Design review of a minibinder against a Carrier domain-containing protein

The target was a Carrier domain-containing protein from Candidatus Woesebacteria, possibly a single domain of it.

Target sequence: MDSPDKLNIIKVKKILAEHLGIEPDDIELNDSLTEDLHMKPSDIVDFTVGLSSKGIETDKIDLTSIETLGDLLESLGYDIEY

Starting binder sequence: SPLSLEELEERFLERVAKKRGKEIAERIREIFEKIQTGDEESARDAASDILGINPKVVNPDEQFFNFLFYYFADDDEDLELAKEIIRAWRERR

Computed backbone of the complex, before any changes:
């Protein structure tokens, strides 16, 4: 059975892929949200608010420390293994 | 020497006015003015109307305004300016 963090990471990747209109397997932890995934800052805000609507706690997110998907996941409190 | 918080905010508003329109820029200016005078509850209400979000999703002081600044940053220069404003807010506290 996967760890709770691993399952949550998979869920977040699926939500992001749906938001972007791409496959989850096309997203890597080191992808830059803006440069690699081509998200505008407003897209990042919309995505983050969408996570909260799906029951994922976002109260600890600090947008100024987030460049990659991995950074966002760490900001959500998940343990990330590269 | 670095620009003051007020100078950074004015530059951000000028860019929003140019790209999104003077009306929305003035609404954001009113939010900054409410924060400056200590009317933070009114500032949050006004910002939540603009963003269309529930203020409880974010930290009232820092995360909420991070969301506001990022929402109106249309390019890399706007984003860098937004980051400078957020850092200046942190230093004032």

All structures and binding outcomes here are computed predictions, and none comes from an experiment.

Step 1 made the replacement N66->Q in helix 4 of the starting binder, which could not be placed reliably on the target. The modelled interface improved greatly, and this design became the reference, the best so far. Q66 lay against target D62 and L63, hydrogen-bonding to D62 and the L63 backbone. Its extra methylene probably brought the amide within reach of this loop.

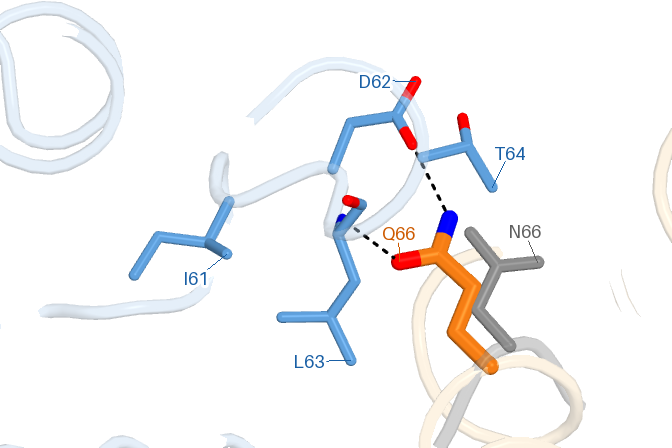
N66->Q beside target I61 to T64, with the old side chain gray, the new one orange and target residues blue. Here and below, any dashes link polar atoms that lie close in one sampled model; a bond that most other predictions lack is treated as absent in the text.

Step 2 tried Q63->Y in helix 4, where the glutamine had hydrogen-bonded to the backbone of target T58 and I61. Predicted binding was essentially unchanged, and the reference stayed. The tyrosine found no lasting partner, while binder Q66 traded target D62 for the I61 backbone, perhaps compensating.

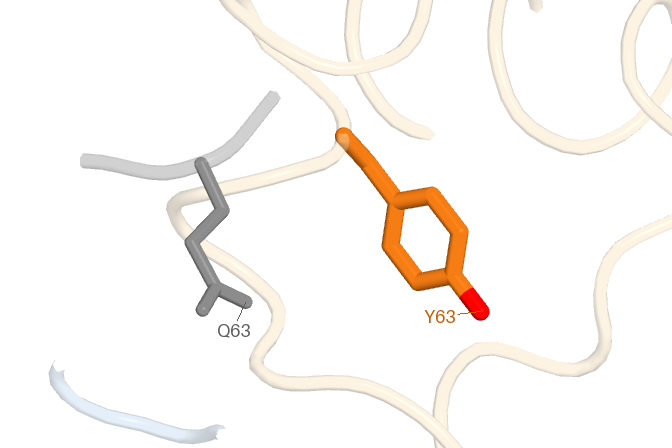
Q63->Y, with the old binder overlaid on the new pose and no target residue near enough to draw.

Step 3 paired Y70->M in helix 4 with L79->K in helix 5. Both old residues had rested on target P41, and Y70 also met target L63 and formed a backbone hydrogen bond with target S42. The modelled interface deteriorated. The new residues kept that packing, but the S42 bond disappeared. Losing the ring or putting a charge beside the nonpolar proline could have been responsible.

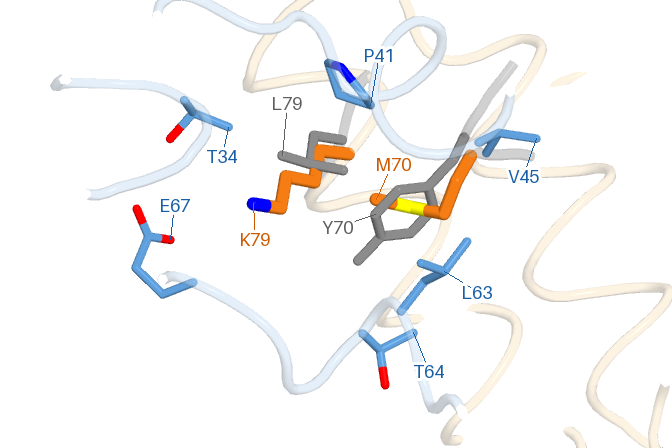
Y70->M and L79->K with target T34, P41, V45, L63, T64 and E67.

Step 4 combined V57->L, in a loop grazing target S52, with Q63->A and L79->F, at the contacts to the target's T58 and I61 backbone and to P41. The set was predicted to be harmful. A63 could not make the side-chain hydrogen bonds, and although F79 stayed on P41, binder Y70 and A73 left it. Binder D61 also approached target D59, a possible repulsion.

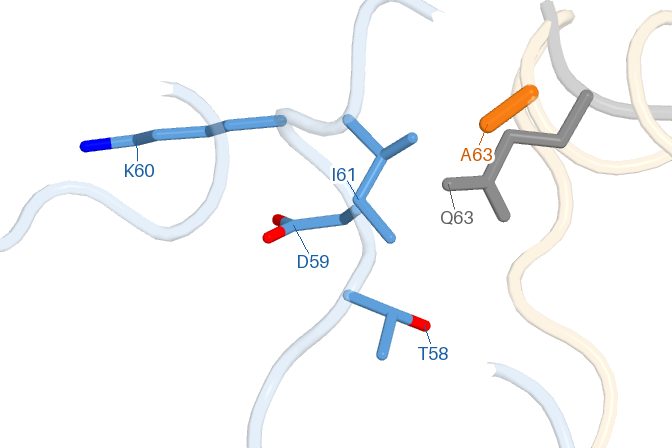
Q63->A with target T58, D59, K60 and I61.

Step 5 joined Y70->M, at the contact with target P41 and L63, to I86->T in helix 5, which had leaned on target T64. Predicted binding was reduced. T86 still met T64, but neither M70 nor binder L79 covered P41, suggesting that exposing the proline was costly.

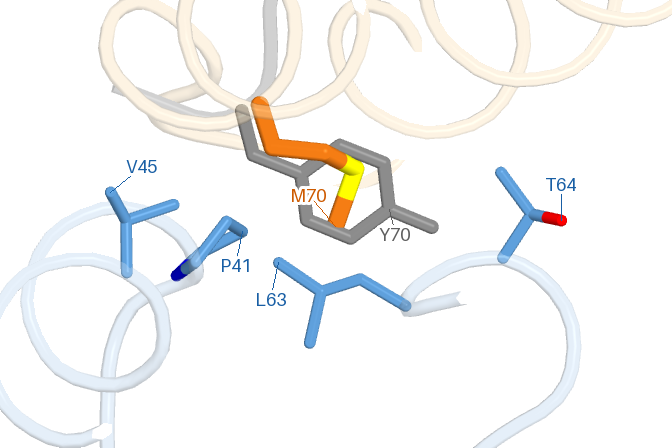
Y70->M with target P41, V45, L63 and T64.

Step 6 introduced V57->S, Q66->Y and A73->M. The old residues had touched, respectively, target S52, the loop at D62 and L63, and P41. The variant was expected to be a much weaker binder, with no reliable placement. Given step 1, losing Q66 was the leading suspect, though a bulkier residue at loop position 73 might also have interfered.

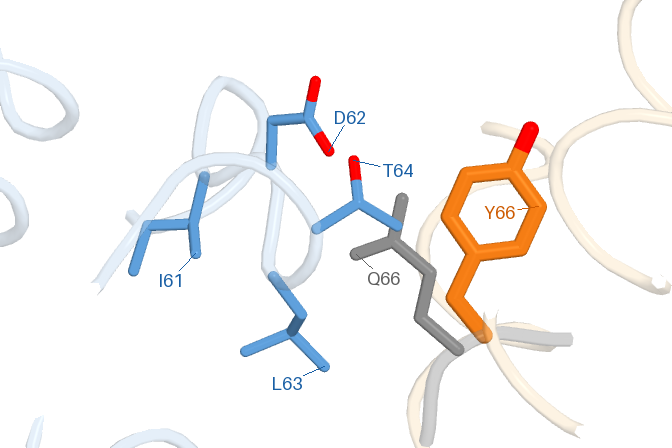
Q66->Y with target I61, D62, L63 and T64.

Step 7 made Q66->L and Y70->H, changing two residues that shared target L63. The pair was predicted to weaken binding sharply, and no dependable pose emerged. Leucine lacks glutamine's hydrogen-bonding amide, and histidine offers less nonpolar surface than tyrosine, so either could have contributed.

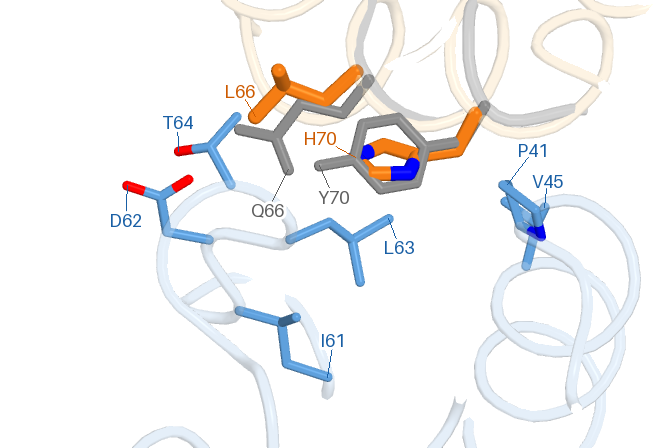
Q66->L and Y70->H with target P41, V45 and I61 to T64.

Step 8 brought together F67->L, A73->F and L79->S. F67, in helix 4, had sat on target V45, T48, V49 and L63, and the other two on P41. The modelled interface deteriorated severely, leaving the pose uncertain. Shrinking two hydrophobic side chains while enlarging the alanine plausibly spoiled the fit.

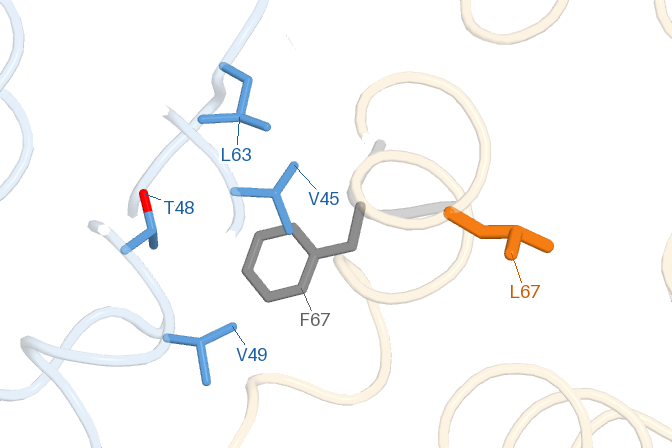
F67->L overlaid on the earlier design's pose, with target V45, T48, V49 and L63.

Step 9 tested L79->F alone, at its contact with target P41. Predicted binding was reduced. F79 still reached the proline, but binder Y71 came away from target V45. The larger ring may have displaced its neighbours, and could account for part of the loss in step 4.

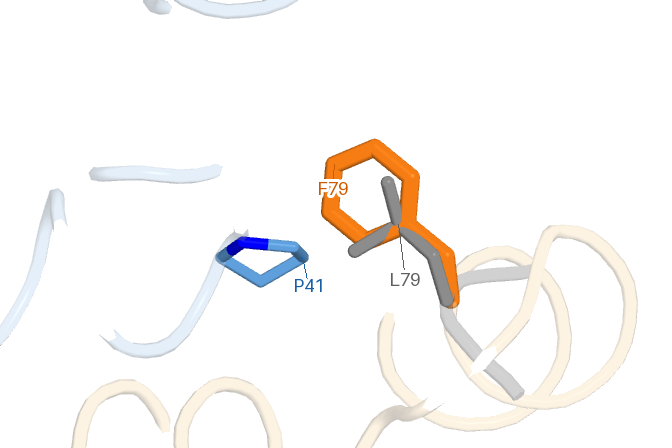
L79->F with target P41.

Step 10 tried L79->I at the same contact with target P41. This was predicted to be harmless, and the reference was kept. I79 held the proline and binder K83 reached target T64. An aliphatic side chain of leucine's size apparently sufficed.

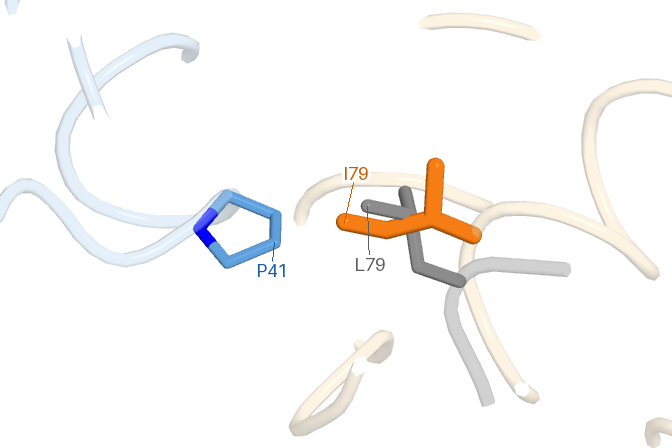
L79->I with target P41.

Step 11 coupled Y70->I with L79->V, both of which had covered target P41. The result was expected to be a weaker binder. I70 met target P41, V45 and L63 but lacked the S42 backbone bond, and binder Q66 lost its hydrogen bond to target D62. V79 only skimmed the proline and was probably too short.

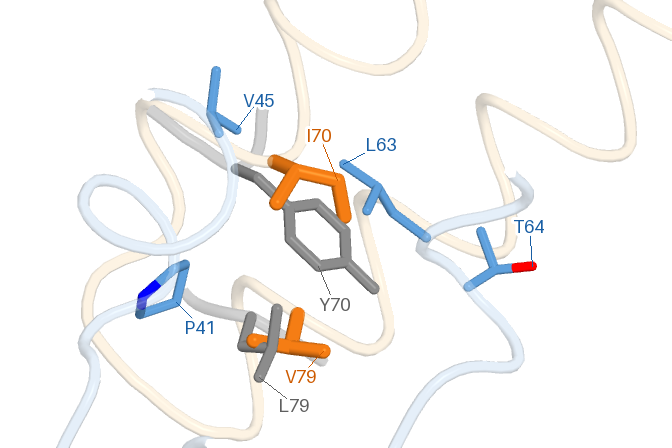
Y70->I and L79->V with target P41, V45, L63 and T64.

Step 12 made V57->A, where the valine had just brushed target S52. Predicted binding was about the same, so the reference stood. A57 lightly touched target S52 and T58, suggesting that this side chain contributed little at that stage.

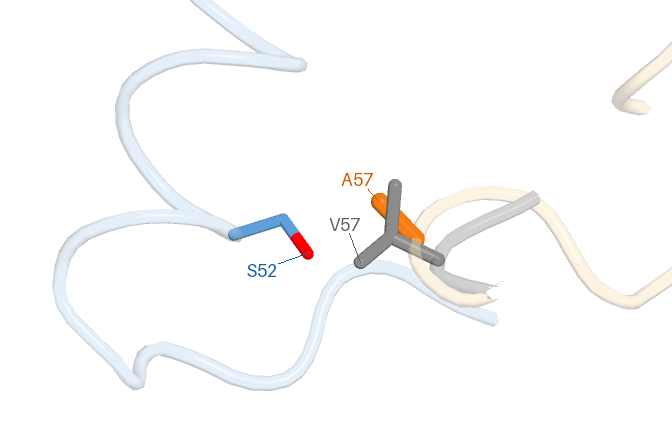
V57->A with target S52.

Step 13 combined K19->R in helix 1 with P60->S in a loop, neither of which had a persistent target contact. The modelled interface improved, and both entered the reference. The new residues also stayed off the target, but binder N59 settled against target D59. Removing the neighbouring proline may have freed the loop, although the replacements were not separated.

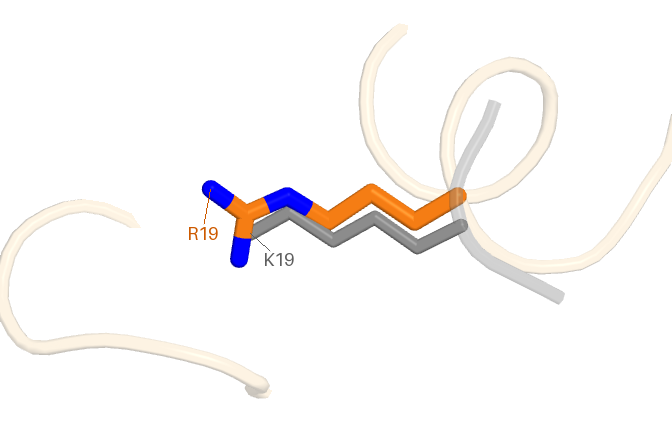
K19->R, with no target residue near enough to draw.

Step 14 made I31->T in helix 2, N59->Q in the loop and F65->L in helix 4. Only N59 had engaged the target, hydrogen-bonding to T58 and lying against D59. The set was predicted to strengthen binding greatly and was carried forward. Q59 kept target D59, binder Q63 took over the bond to target T58, and binder Q66 lost its bond to target D62. These shifts did not explain so large a gain, which may have come from repacking within the binder.

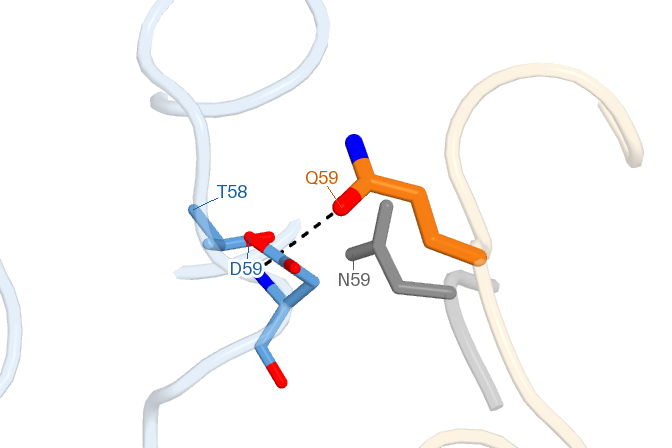
N59->Q with target T58 and D59.

Step 15 tried Q63->R, Y70->V and L79->V. Q63 had hydrogen-bonded to target T58, Y70 had covered target P41 and L63 while bonding to the L63 backbone, and L79 had met P41. Predicted binding was greatly reduced. R63 bonded to the target's T58 and I61 backbone, but V70 lost the L63 hydrogen bond, V79 left P41, and binder I53 left target V49. The valines probably filled their sites poorly.

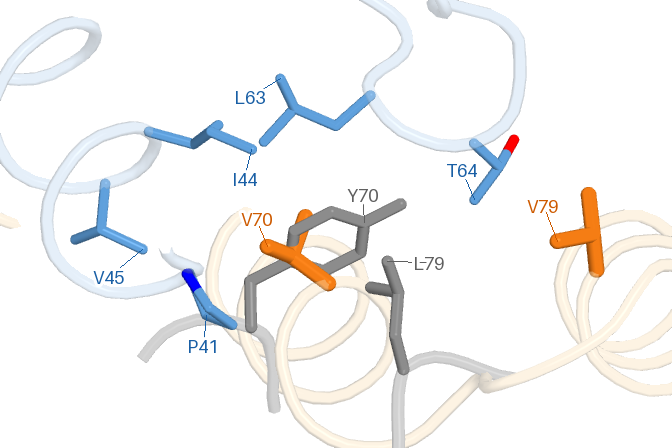
Y70->V and L79->V with target P41, I44, V45, L63 and T64.

Step 16 introduced Q59->E, Q63->Y and Y70->F, at residues that had contacted target D59, T58, and P41 with L63, respectively. The combination was predicted to be harmful. Y63 retained a bond to T58, while E59 lost contact, perhaps repelled by D59. F70 kept its packing but, lacking the hydroxyl, made no bond to the L63 backbone.

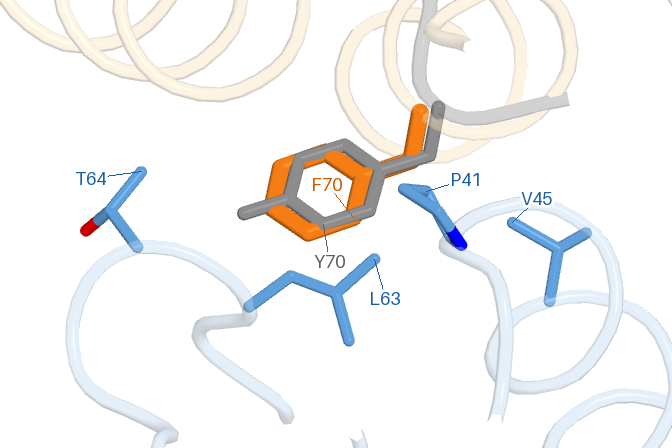
Y70->F with target P41, V45, L63 and T64.

Step 17 made E30->K in binder helix 2, with E40->V and S42->E in binder helix 3, all without lasting target contacts. Predicted binding was improved, and the design became the reference. The new residues remained off the interface, while binder V57 exchanged a backbone bond to target S52 for packing on target V49, which binder F67 left. The contacts gave no clear reason, though a less negative binder might suit this acidic target.

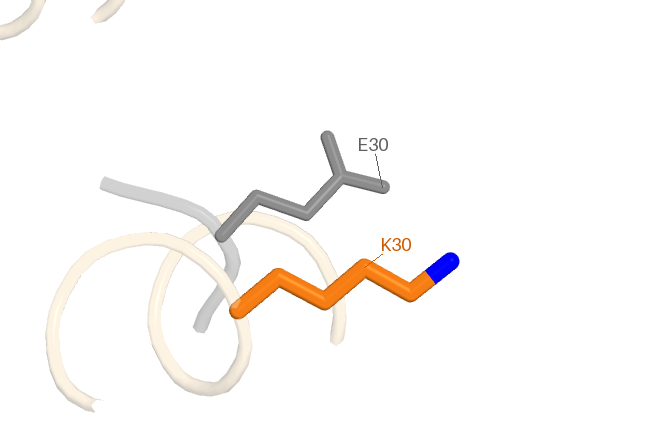
E30->K, with no target residue near enough to draw.

The best design was that of step 17, carrying K19->R, E30->K, I31->T, E40->V, S42->E, N59->Q, P60->S, F65->L and N66->Q. It had a well-defined modelled interface and was expected to be a far stronger binder than the start.

Final binder sequence: SPLSLEELEERFLERVAKRRGKEIAERIRKTFEKIQTGDVEEARDAASDILGINPKVVQSDEQFLQFLFYYFADDDEDLELAKEIIRAWRERR

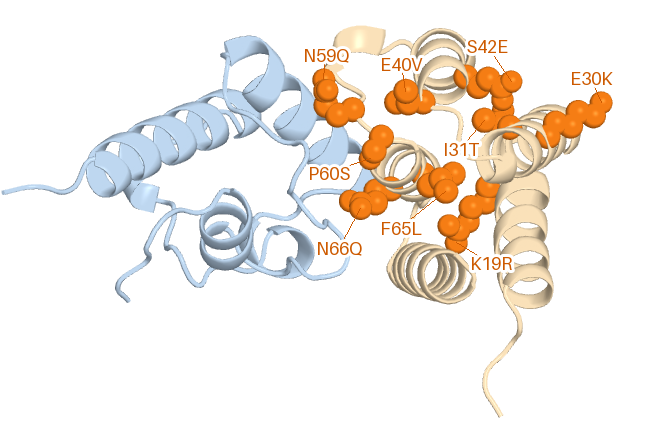
The final complex, with the target pale blue, the binder pale orange and side chains differing from the start as orange spheres.

Overall, the predictions favored hydrophobic cover over target P41, V45, V49 and L63, with hydrogen bonds to the target loop from T58 to T64. Glutamine at binder position 66, bonding to the target L63 backbone, had the clearest support. Position 79 suited leucine or isoleucine against target P41. F67, Y70 and a small A73 looked worth keeping, since every variant changing them had reduced predicted binding, though always alongside other replacements. In the final model, binder I53 and V57 covered target V49, Q59 and Q63 met target D59 and T58, and K83, I86, R87 and R90 surrounded target T64, with R90 forming a salt bridge to target D62. Positions 57 and 63 each tolerated a single replacement early on, and the later gains all involved positions away from the interface. The predictions argued against phenylalanine at 79 and, less directly, against short or charged residues there, loss of the amide at 66 or the tyrosine at 70, and acidic side chains near target D59.